User: The target is 5-hydroxyisourate hydrolase: MISTHILDTNLGKPAAQVEVKLFHAATHELIATAITNQDGRVSDFGIKNLGKGAYQLEFEVAPYFSSQQIKTFFPRVCIQFFIEDTNQHYHIPLLISPFAYSTYRGS

The starting antibody Fv is: VH: QVQLQQWGAGLLKPSETLSLTCAVYGGSFRDSDWSWIRQPPGKGLEWIGEITGSGSTNYNPSLKSRVTMSVDTSKNQFSLKVSSVTAADTAVYFCARVAQSGRAMDVWGKGTTVTVSS VL: QSVLTQPPSASGTPGQRVSISCSGSSSIGDIRFVWWYQQLPGTAPKLLIFINDKRPSGVPDRFSGSKSGTSASLAISGLRSEDEADYYCAALLPGAPQYVFGTGTKVTVL

The predicted pose of the binder on its target:
């Protein structure tokens, strides 16, 4: 199970309507596409089974900032991560501002 | 598979409050968002609003002053109230699930016909 | 008010291709995400297309979506009598968490 939460640290609020894509890291094969809700969350990518391996989340942040007429350094943010235990939940939040971001394994 | 069952009063007088309930079966209530949509006779669909599993609401600006949505997580239900109804509120009202993976209304209730007498 | 315009009707004979446009006004700006719904007579709407061009499981591949700038299109290839229905686009407005439906298109199979 993979989830994310985007906080816009420039505005101090959740980032809604951000497209988030999940890929296999090695092949760059698209697995799923989602859009953050008004709480800035994707709780379920609609995927039943994921194997062990490397994956990538891609956050389409440039359209999000451009809709507010804000310039950003980032066209998108890409975060690669490992799934080692397929029975665990993996929460990968994004803290985003126009010129900086951070991520971590959340809970 | 997620299924929605909706109910509420079908005949109202002007100035009354419309109250509808939608029960959710076969899914995780907290992992989806929930929406109400209406359709006046012979007309198109109008989005009324949505509510997240955590209770955050977002309403159609043209209706916002009269609309309240709520959730009851203990019963897996969400509800719509529209105050001060007029004949213009006569419509079929649908509840729907908003899937988080695509923000699509991918499961719909069968609809409830609400008539406001003139 | 609503700013997603569709033609009120479209028609074709069995086997033909029918396309339905969905256009936003200039005040909306670019539409990033479009959904399409089919409503058969007397029924609730059914999802056909999400996020511009993606089909949910169970929707035939003769339904396809596309999007360019402020407009979007639904195409129905190999038109069948069962496709006679009302079709609605929907979009999220930029910068505001508001979902809007298009004006709707009645497809008639001749």
């Amino acid at each position: 199970m993979i989830s994310t939460h985007i906080l816009d640290t420039n505005l101090g609020k959740p980032a809604a309507q951000v497209e988030v894509k999940l890929f296999h890291a090695a092949t760059h094969e698209l697995i799923a596409t989602a859009i953050t809700n008004q709480d800035g969350r994707v709780s379920d990518f609609g995927i039943k089974n994921l194997g062990k391996g490397a994956y990538q989340l891609e956050f389409e942040v440039a359209p999000y900032f451009s809709s507010q007429q804000i310039k950003t350094f980032f066209p998108r943010v890409c975060i690669q991560f490992f799934i080692e235990d397929t029975n665990q939940h993996y929460h990968i939040p994004l803290l985003i501002s126009p010129f900086a971001y951070s991520t971590y394994r959340g809970s | 598979q997620v299924q929605l069952q909706q109910w509420g009063a079908g005949l109202l007088k002007p100035s009354e409050t419309l109250s509808l309930t939608c029960a959710v079966y076969g899914g995780s209530f907290r992992d989806s968002d929930w929406s109400w949509i209406r359709q006046p006779p012979g007309k198109g669909l109008e989005w009324i609003g949505e509510i997240t599993g955590s209770g955050s609401t977002n309403y159609n600006p043209s209706l916002k002053s009269r609309v309240t949505m709520s959730v009851d997580t203990s019963k897996n239900q969400f509800s719509l109230k529209v105050s001060s109804v007029t004949a213009a509120d006569t419509a079929v009202y649908f509840c729907a699930r908003v899937a988080q993976s695509g923000r699509a209304m991918d499961v719909w209730g069968k609809g409830t016909t609400v008539t406001v007498s003139s | 008010q609503s700013v997603l315009t569709q033609p009120p009707s479209a028609s074709g004979t069995p086997g033909q291709r029918v396309s339905i446009s969905c256009s936003g006004s200039s005040s909306i700006g670019d539409i990033r995400f479009v959904w399409w719904y089919q409503q058969l007579p007397g029924t609730a709407p059914k999802l056909l297309i999400f996020i511009n061009d993606k089909r949910p499981s169970g929707v035939p591949d003769r339904f396809s979506g596309s999007k360019s700038g402020t407009s979007a299109s639904l195409a129905i290839s190999g038109l069948r009598s069962e496709d006679e229905a009302d079709y609605y686009c929907a979009a999220l407005l930029p910068g505001a968490p508001q979902y809007v439906f298009g004006t709707g298109t009645k497809v008639t199979v001749l």

Where does the antibody sit?

Model: It covers target strands carrying Gln17, Glu19 and Thr33 through Asn37, along with loop residues such as Gln38, Asp39 and Ser43. Numbering is sequential along each chain. Every structure and binding outcome here is computed rather than measured.

User: What does heavy-chain Arg103→Phe do?

Model: The variant ranks far worse than the start. The arginine, in CDR-H3, lies against target Ile35 and Asn37, whereas phenylalanine leaves the antibody without a reliable placement. A rigid, uncharged ring may be a poor substitute for a flexible, charged side chain. Arginine stays.

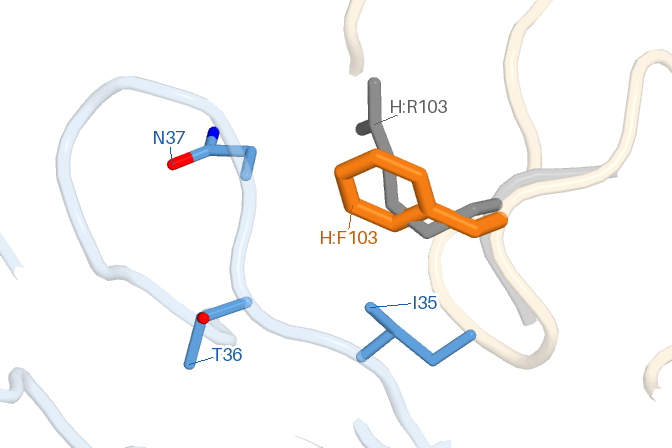
Heavy-chain Arg103→Phe laid onto the earlier pose, with the old side chain gray, the new one orange, and target Ile35, Thr36 and Asn37 blue. The close-ups each come from a single predicted structure, whose polar contacts are dashed; the discussion ignores those that don't recur across predictions.

User: What about heavy-chain Asn58→Ser together with light-chain Gly95→Lys?

Model: This variant is predicted to bind more tightly and becomes the best design so far. Heavy-chain position 58, in CDR-H2, only grazes target Gln38 before and after. In CDR-L3, the glycine brushes target Ser67, while lysine finds no consistent partner. Light-chain Arg32 also loses a hydrogen bond to target Gln17. These contacts don't explain the gain, and neither edit can be credited alone.

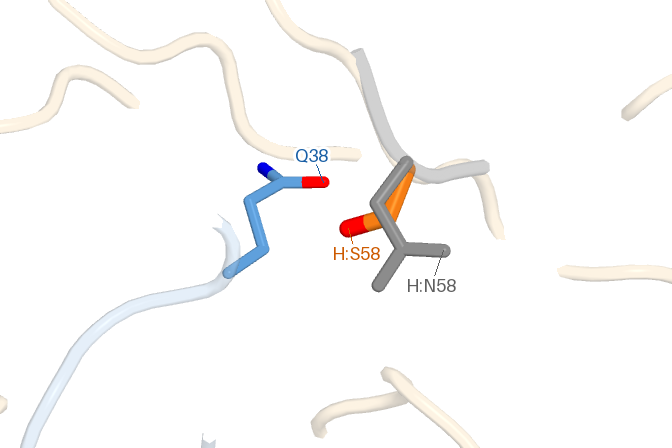
Heavy-chain Asn58→Ser beside target Gln38.

User: And heavy-chain Arg103→Ile?

Model: The modelled interaction gets much weaker, so the edit is dropped. Isoleucine keeps arginine's contact with target Ile35 but not with Asn37, and heavy-chain Ser56 loses its backbone hydrogen bond to target Gln38. Hydrophobic contact alone seems insufficient here.

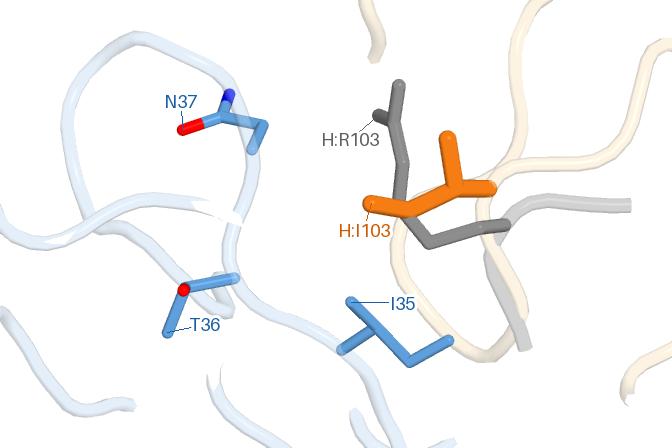
Heavy-chain Arg103→Ile with target Ile35, Thr36 and Asn37.

User: How does heavy-chain Gln100→Ser fare?

Model: It ranks better and is carried forward. This CDR-H3 glutamine hydrogen-bonds to target Ser43, including its backbone. Serine nestles against Ser43 and bonds to the target backbone at both Ser43 and Asp44. A short hydroxyl side chain may fit this loop more closely, with less flexibility to lose on binding.

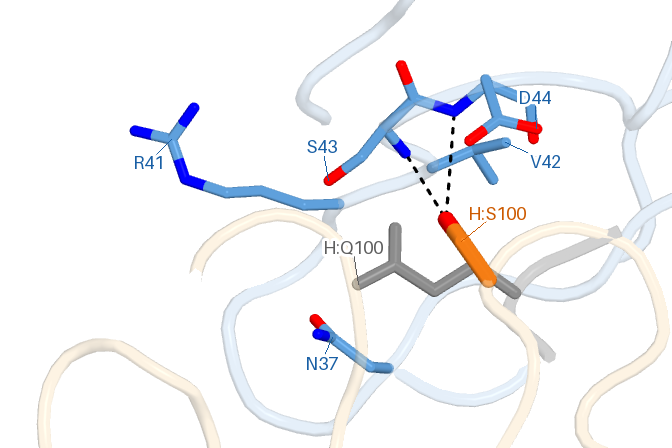
Heavy-chain Gln100→Ser near target Val42, Ser43 and Asp44.

User: What happens with light-chain Lys95→Leu?

Model: Predicted binding is about the same, and lysine stays. In the best design so far, it skims target Ser67 and Gln69. Leucine rests more fully against target Ser67 and Gln68, so extra packing there appears to count for little.

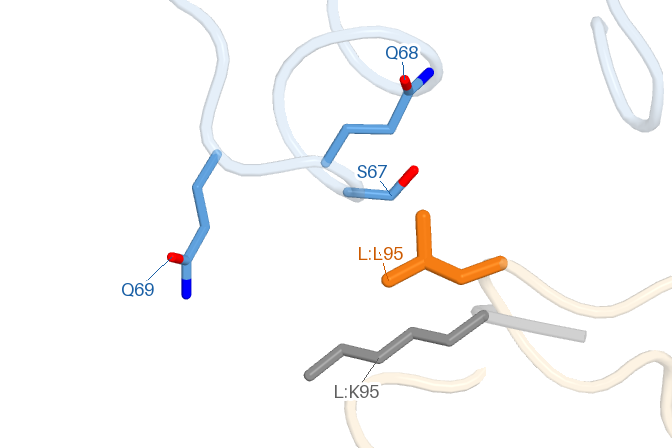
Light-chain Lys95→Leu with target Ser67, Gln68 and Gln69.

User: And light-chain Ile51→Val?

Model: The ranking hardly moves, so isoleucine remains. From CDR-L2, it presses against target Thr33 and Ile35, while the smaller valine only just reaches Glu19 and Ile35. The position seems to tolerate a smaller nonpolar side chain.

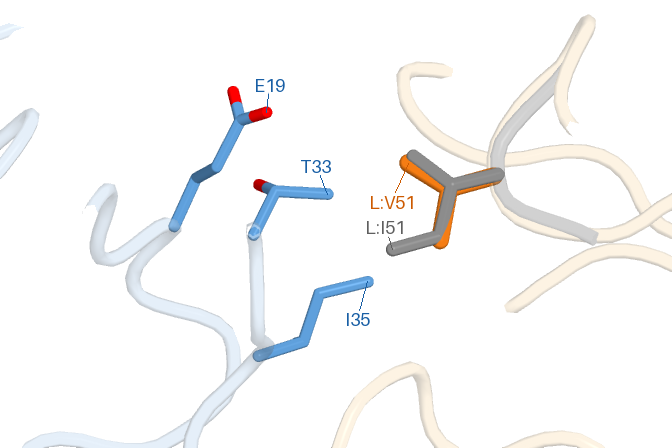
Light-chain Ile51→Val with target Glu19, Thr33 and Ile35.

User: What about light-chain Ile51→Gln?

Model: It is predicted to bind more weakly and is discarded. Glutamine preserves the packing against target Thr33 and Ile35 and even adds a hydrogen bond to Thr33. Since valine is tolerated, polarity is a plausible cause: taking an amide out of water beside Ile35 may cost more than the bond repays.

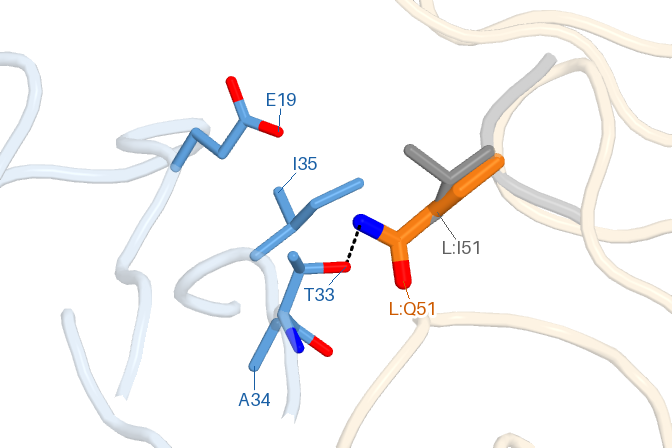
Light-chain Ile51→Gln with target Glu19, Thr33, Ala34 and Ile35.

User: What does heavy-chain Ser101→Gly do?

Model: The modelled interaction gets stronger, making this the best design so far. Glycine gives up serine's contact with target Phe45 but keeps the backbone-to-backbone hydrogen bond with target Ile35. Elsewhere, heavy-chain Glu50 gains a hydrogen bond to target Gln38. Glycine's conformational freedom may help CDR-H3 settle against the strand.

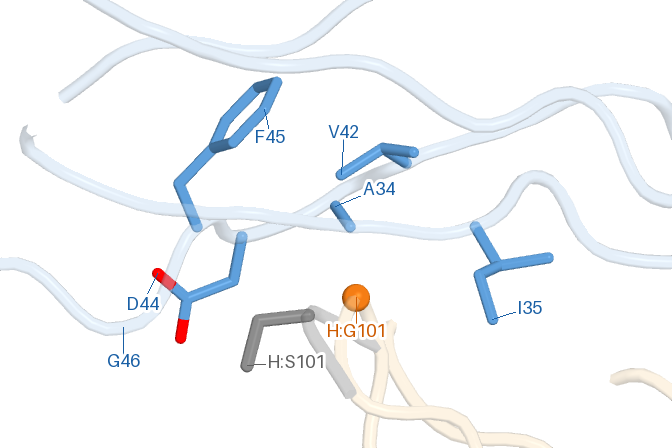
Heavy-chain Ser101→Gly near target Ala34, Ile35 and Phe45.

User: And heavy-chain Arg103→Tyr?

Model: That variant ranks far worse and is set aside. Arginine's packing against target Ile35 and Asn37 gives way to a pose too uncertain to interpret. As with phenylalanine, the ring may fit poorly, and adding a hydroxyl brings no rescue.

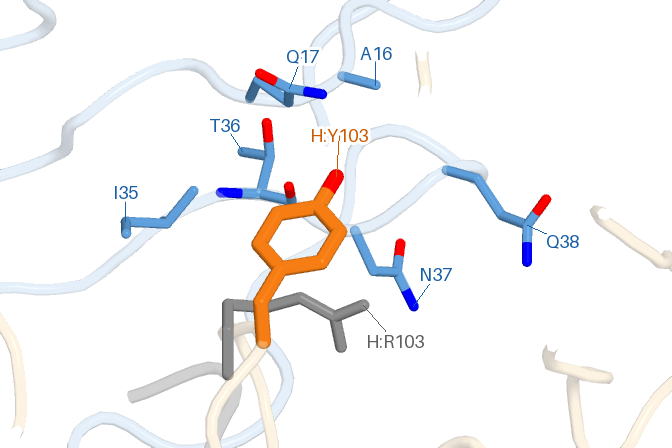
Heavy-chain Arg103→Tyr laid onto the earlier pose, near target Gln17, Ile35, Asn37 and Gln38.

User: How does heavy-chain Ile51→Thr compare?

Model: It ranks about level and is not kept. This CDR-H2 isoleucine grazes target Gln38, and threonine has no lasting contact. Light-chain Ile51 picks up target Ala34, while heavy-chain Glu50 loses its bond to Gln38, suggesting that bond is dispensable.

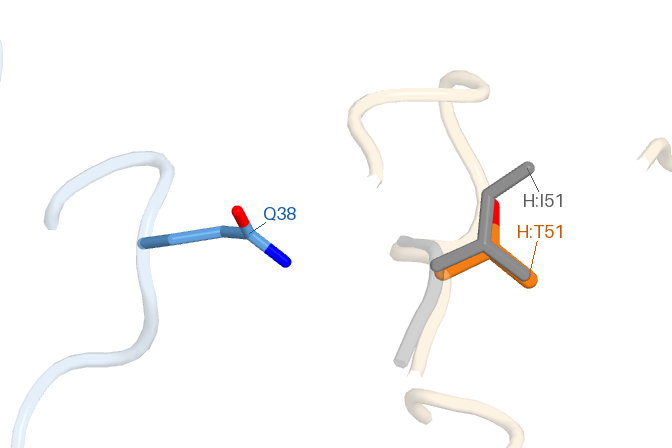
Heavy-chain Ile51→Thr beside target Gln38.

User: What about light-chain Lys54→Asn?

Model: Predicted binding is essentially unchanged, so lysine remains. Either residue at this CDR-L2 position only brushes target Thr33. Light-chain Ile51 again gains contact with target Ala34, to no evident benefit.

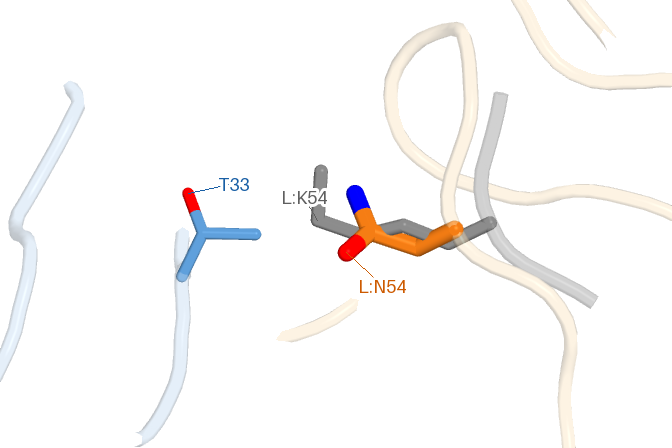
Light-chain Lys54→Asn beside target Thr33.

User: What comes of combining heavy-chain Thr52→Tyr and heavy-chain Ser100→Lys?

Model: The variant is predicted to bind far more weakly, and both edits are dropped. Beforehand, the CDR-H2 threonine fits against target Gln38 and Asp39 and hydrogen-bonds to Asp39, while the serine bonds to the target backbone at Ser43 and Asp44. Afterwards, no trustworthy pose emerges. Either larger side chain could crowd its loop contact, but their effects can't be separated.

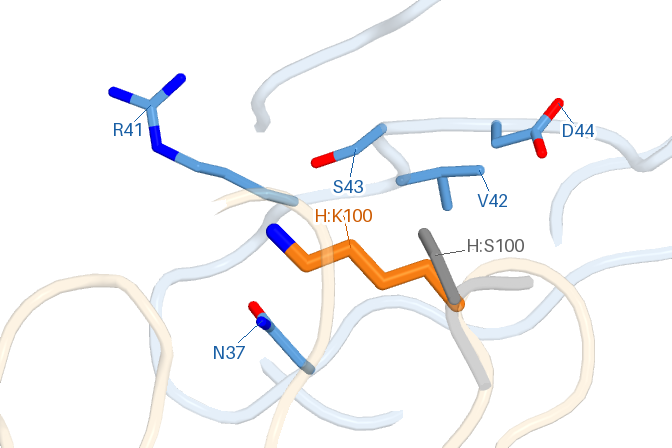
Heavy-chain Ser100→Lys laid onto the earlier pose, near target Arg41, Ser43 and Asp44.

User: And heavy-chain Arg103→Thr?

Model: It ranks worse, so arginine is retained. Threonine scarcely reaches target Ile35 and loses Asn37, although light-chain Ile51 gains contact with target Ala34. Taken with the phenylalanine, isoleucine and tyrosine variants, this suggests the position needs reach, flexibility and a polar or charged tip.

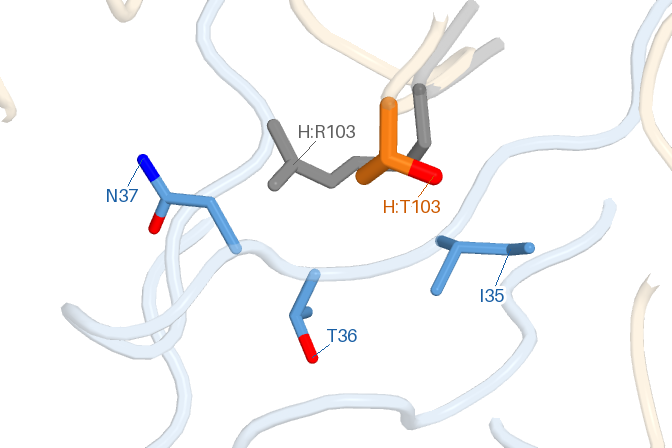
Heavy-chain Arg103→Thr with target Ile35, Thr36 and Asn37.

User: What does light-chain Tyr99→Trp do?

Model: The modelled interaction holds steady, and tyrosine stays. Neither ring at this CDR-L3 position makes sustained contact with the target, which probably explains the indifference.

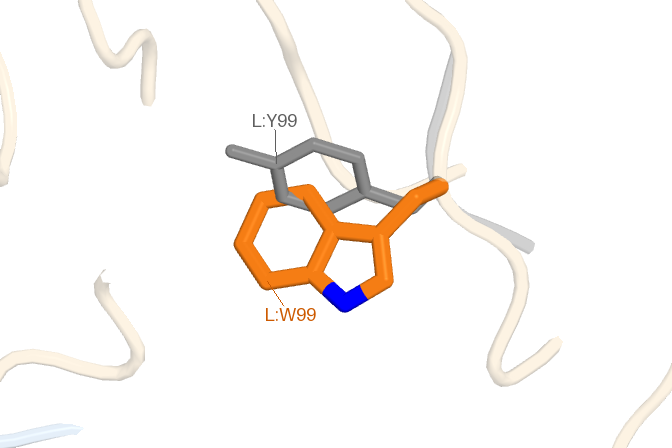
Light-chain Tyr99→Trp, with no target residue close enough to draw.

User: And light-chain Phe33→Lys?

Model: Predicted binding weakens, so phenylalanine is kept. Its ring, in CDR-L1, lies across target Glu19 and Ile35, and lysine trades that packing for a salt bridge with Glu19. Heavy-chain Glu50 loses its hydrogen bond to target Gln38, heavy-chain Thr52 its packing there, and light-chain Arg32 its bond to the backbone of target Gln17. The charge pair apparently cannot replace a broad surface that may help seat both chains.

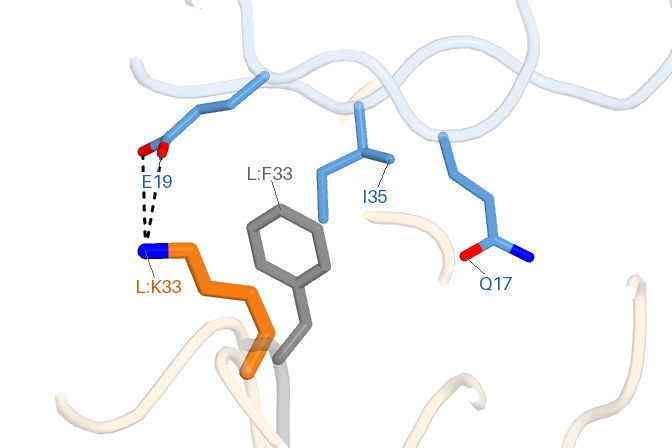
Light-chain Phe33→Lys with target Gln17, Glu19 and Ile35.

User: Which design is best overall?

Model: It carries heavy-chain Asn58→Ser, Gln100→Ser and Ser101→Gly, plus light-chain Gly95→Lys. It ranks far better than the start, and its interface is predicted with confidence.

Its sequence is: VH: QVQLQQWGAGLLKPSETLSLTCAVYGGSFRDSDWSWIRQPPGKGLEWIGEITGSGSTSYNPSLKSRVTMSVDTSKNQFSLKVSSVTAADTAVYFCARVASGGRAMDVWGKGTTVTVSS VL: QSVLTQPPSASGTPGQRVSISCSGSSSIGDIRFVWWYQQLPGTAPKLLIFINDKRPSGVPDRFSGSKSGTSASLAISGLRSEDEADYYCAALLPKAPQYVFGTGTKVTVL

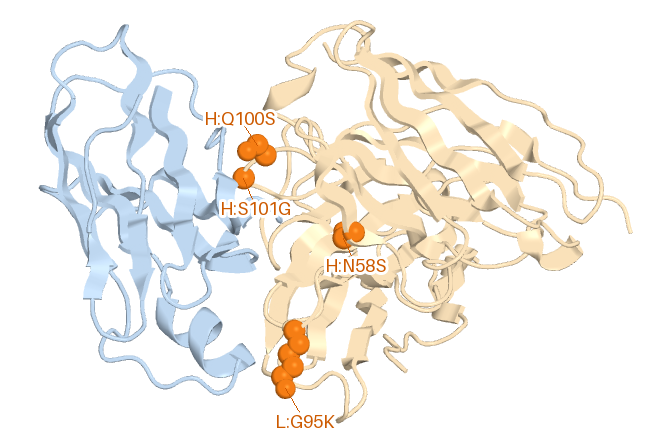
The whole final complex, with the target pale blue, the binder pale orange, and side chains that differ from the start as orange spheres.

User: What does this target want from a binder?

Model: The predictions favor nonpolar cover around target Ile35, flanked by hydrogen bonds. Light-chain Phe33, Trp35 and Ile51 supply the cover, with valine tolerated at 51. Heavy-chain Arg103 spans target Ile35 and Asn37 and outranks every replacement tried. Nearby, small residues are favored: heavy-chain Ser100 bonds to the target backbone at Ser43 and Asp44, and heavy-chain Gly101 pairs with the backbone of Ile35.

Heavy-chain Asp33, Thr52, Ser54 and Ser56 offer short polar side chains to target Asn37 through Asp39, while light-chain Arg32, Leu93 and Ala96 hydrogen-bond with target Gln17, though none of these is tested alone.

The predictions argue against rings or short side chains at heavy-chain 103, against enlarging heavy-chain 52 and 100 together, and against polar replacements at light-chain 33 or 51, even when they add a salt bridge or hydrogen bond.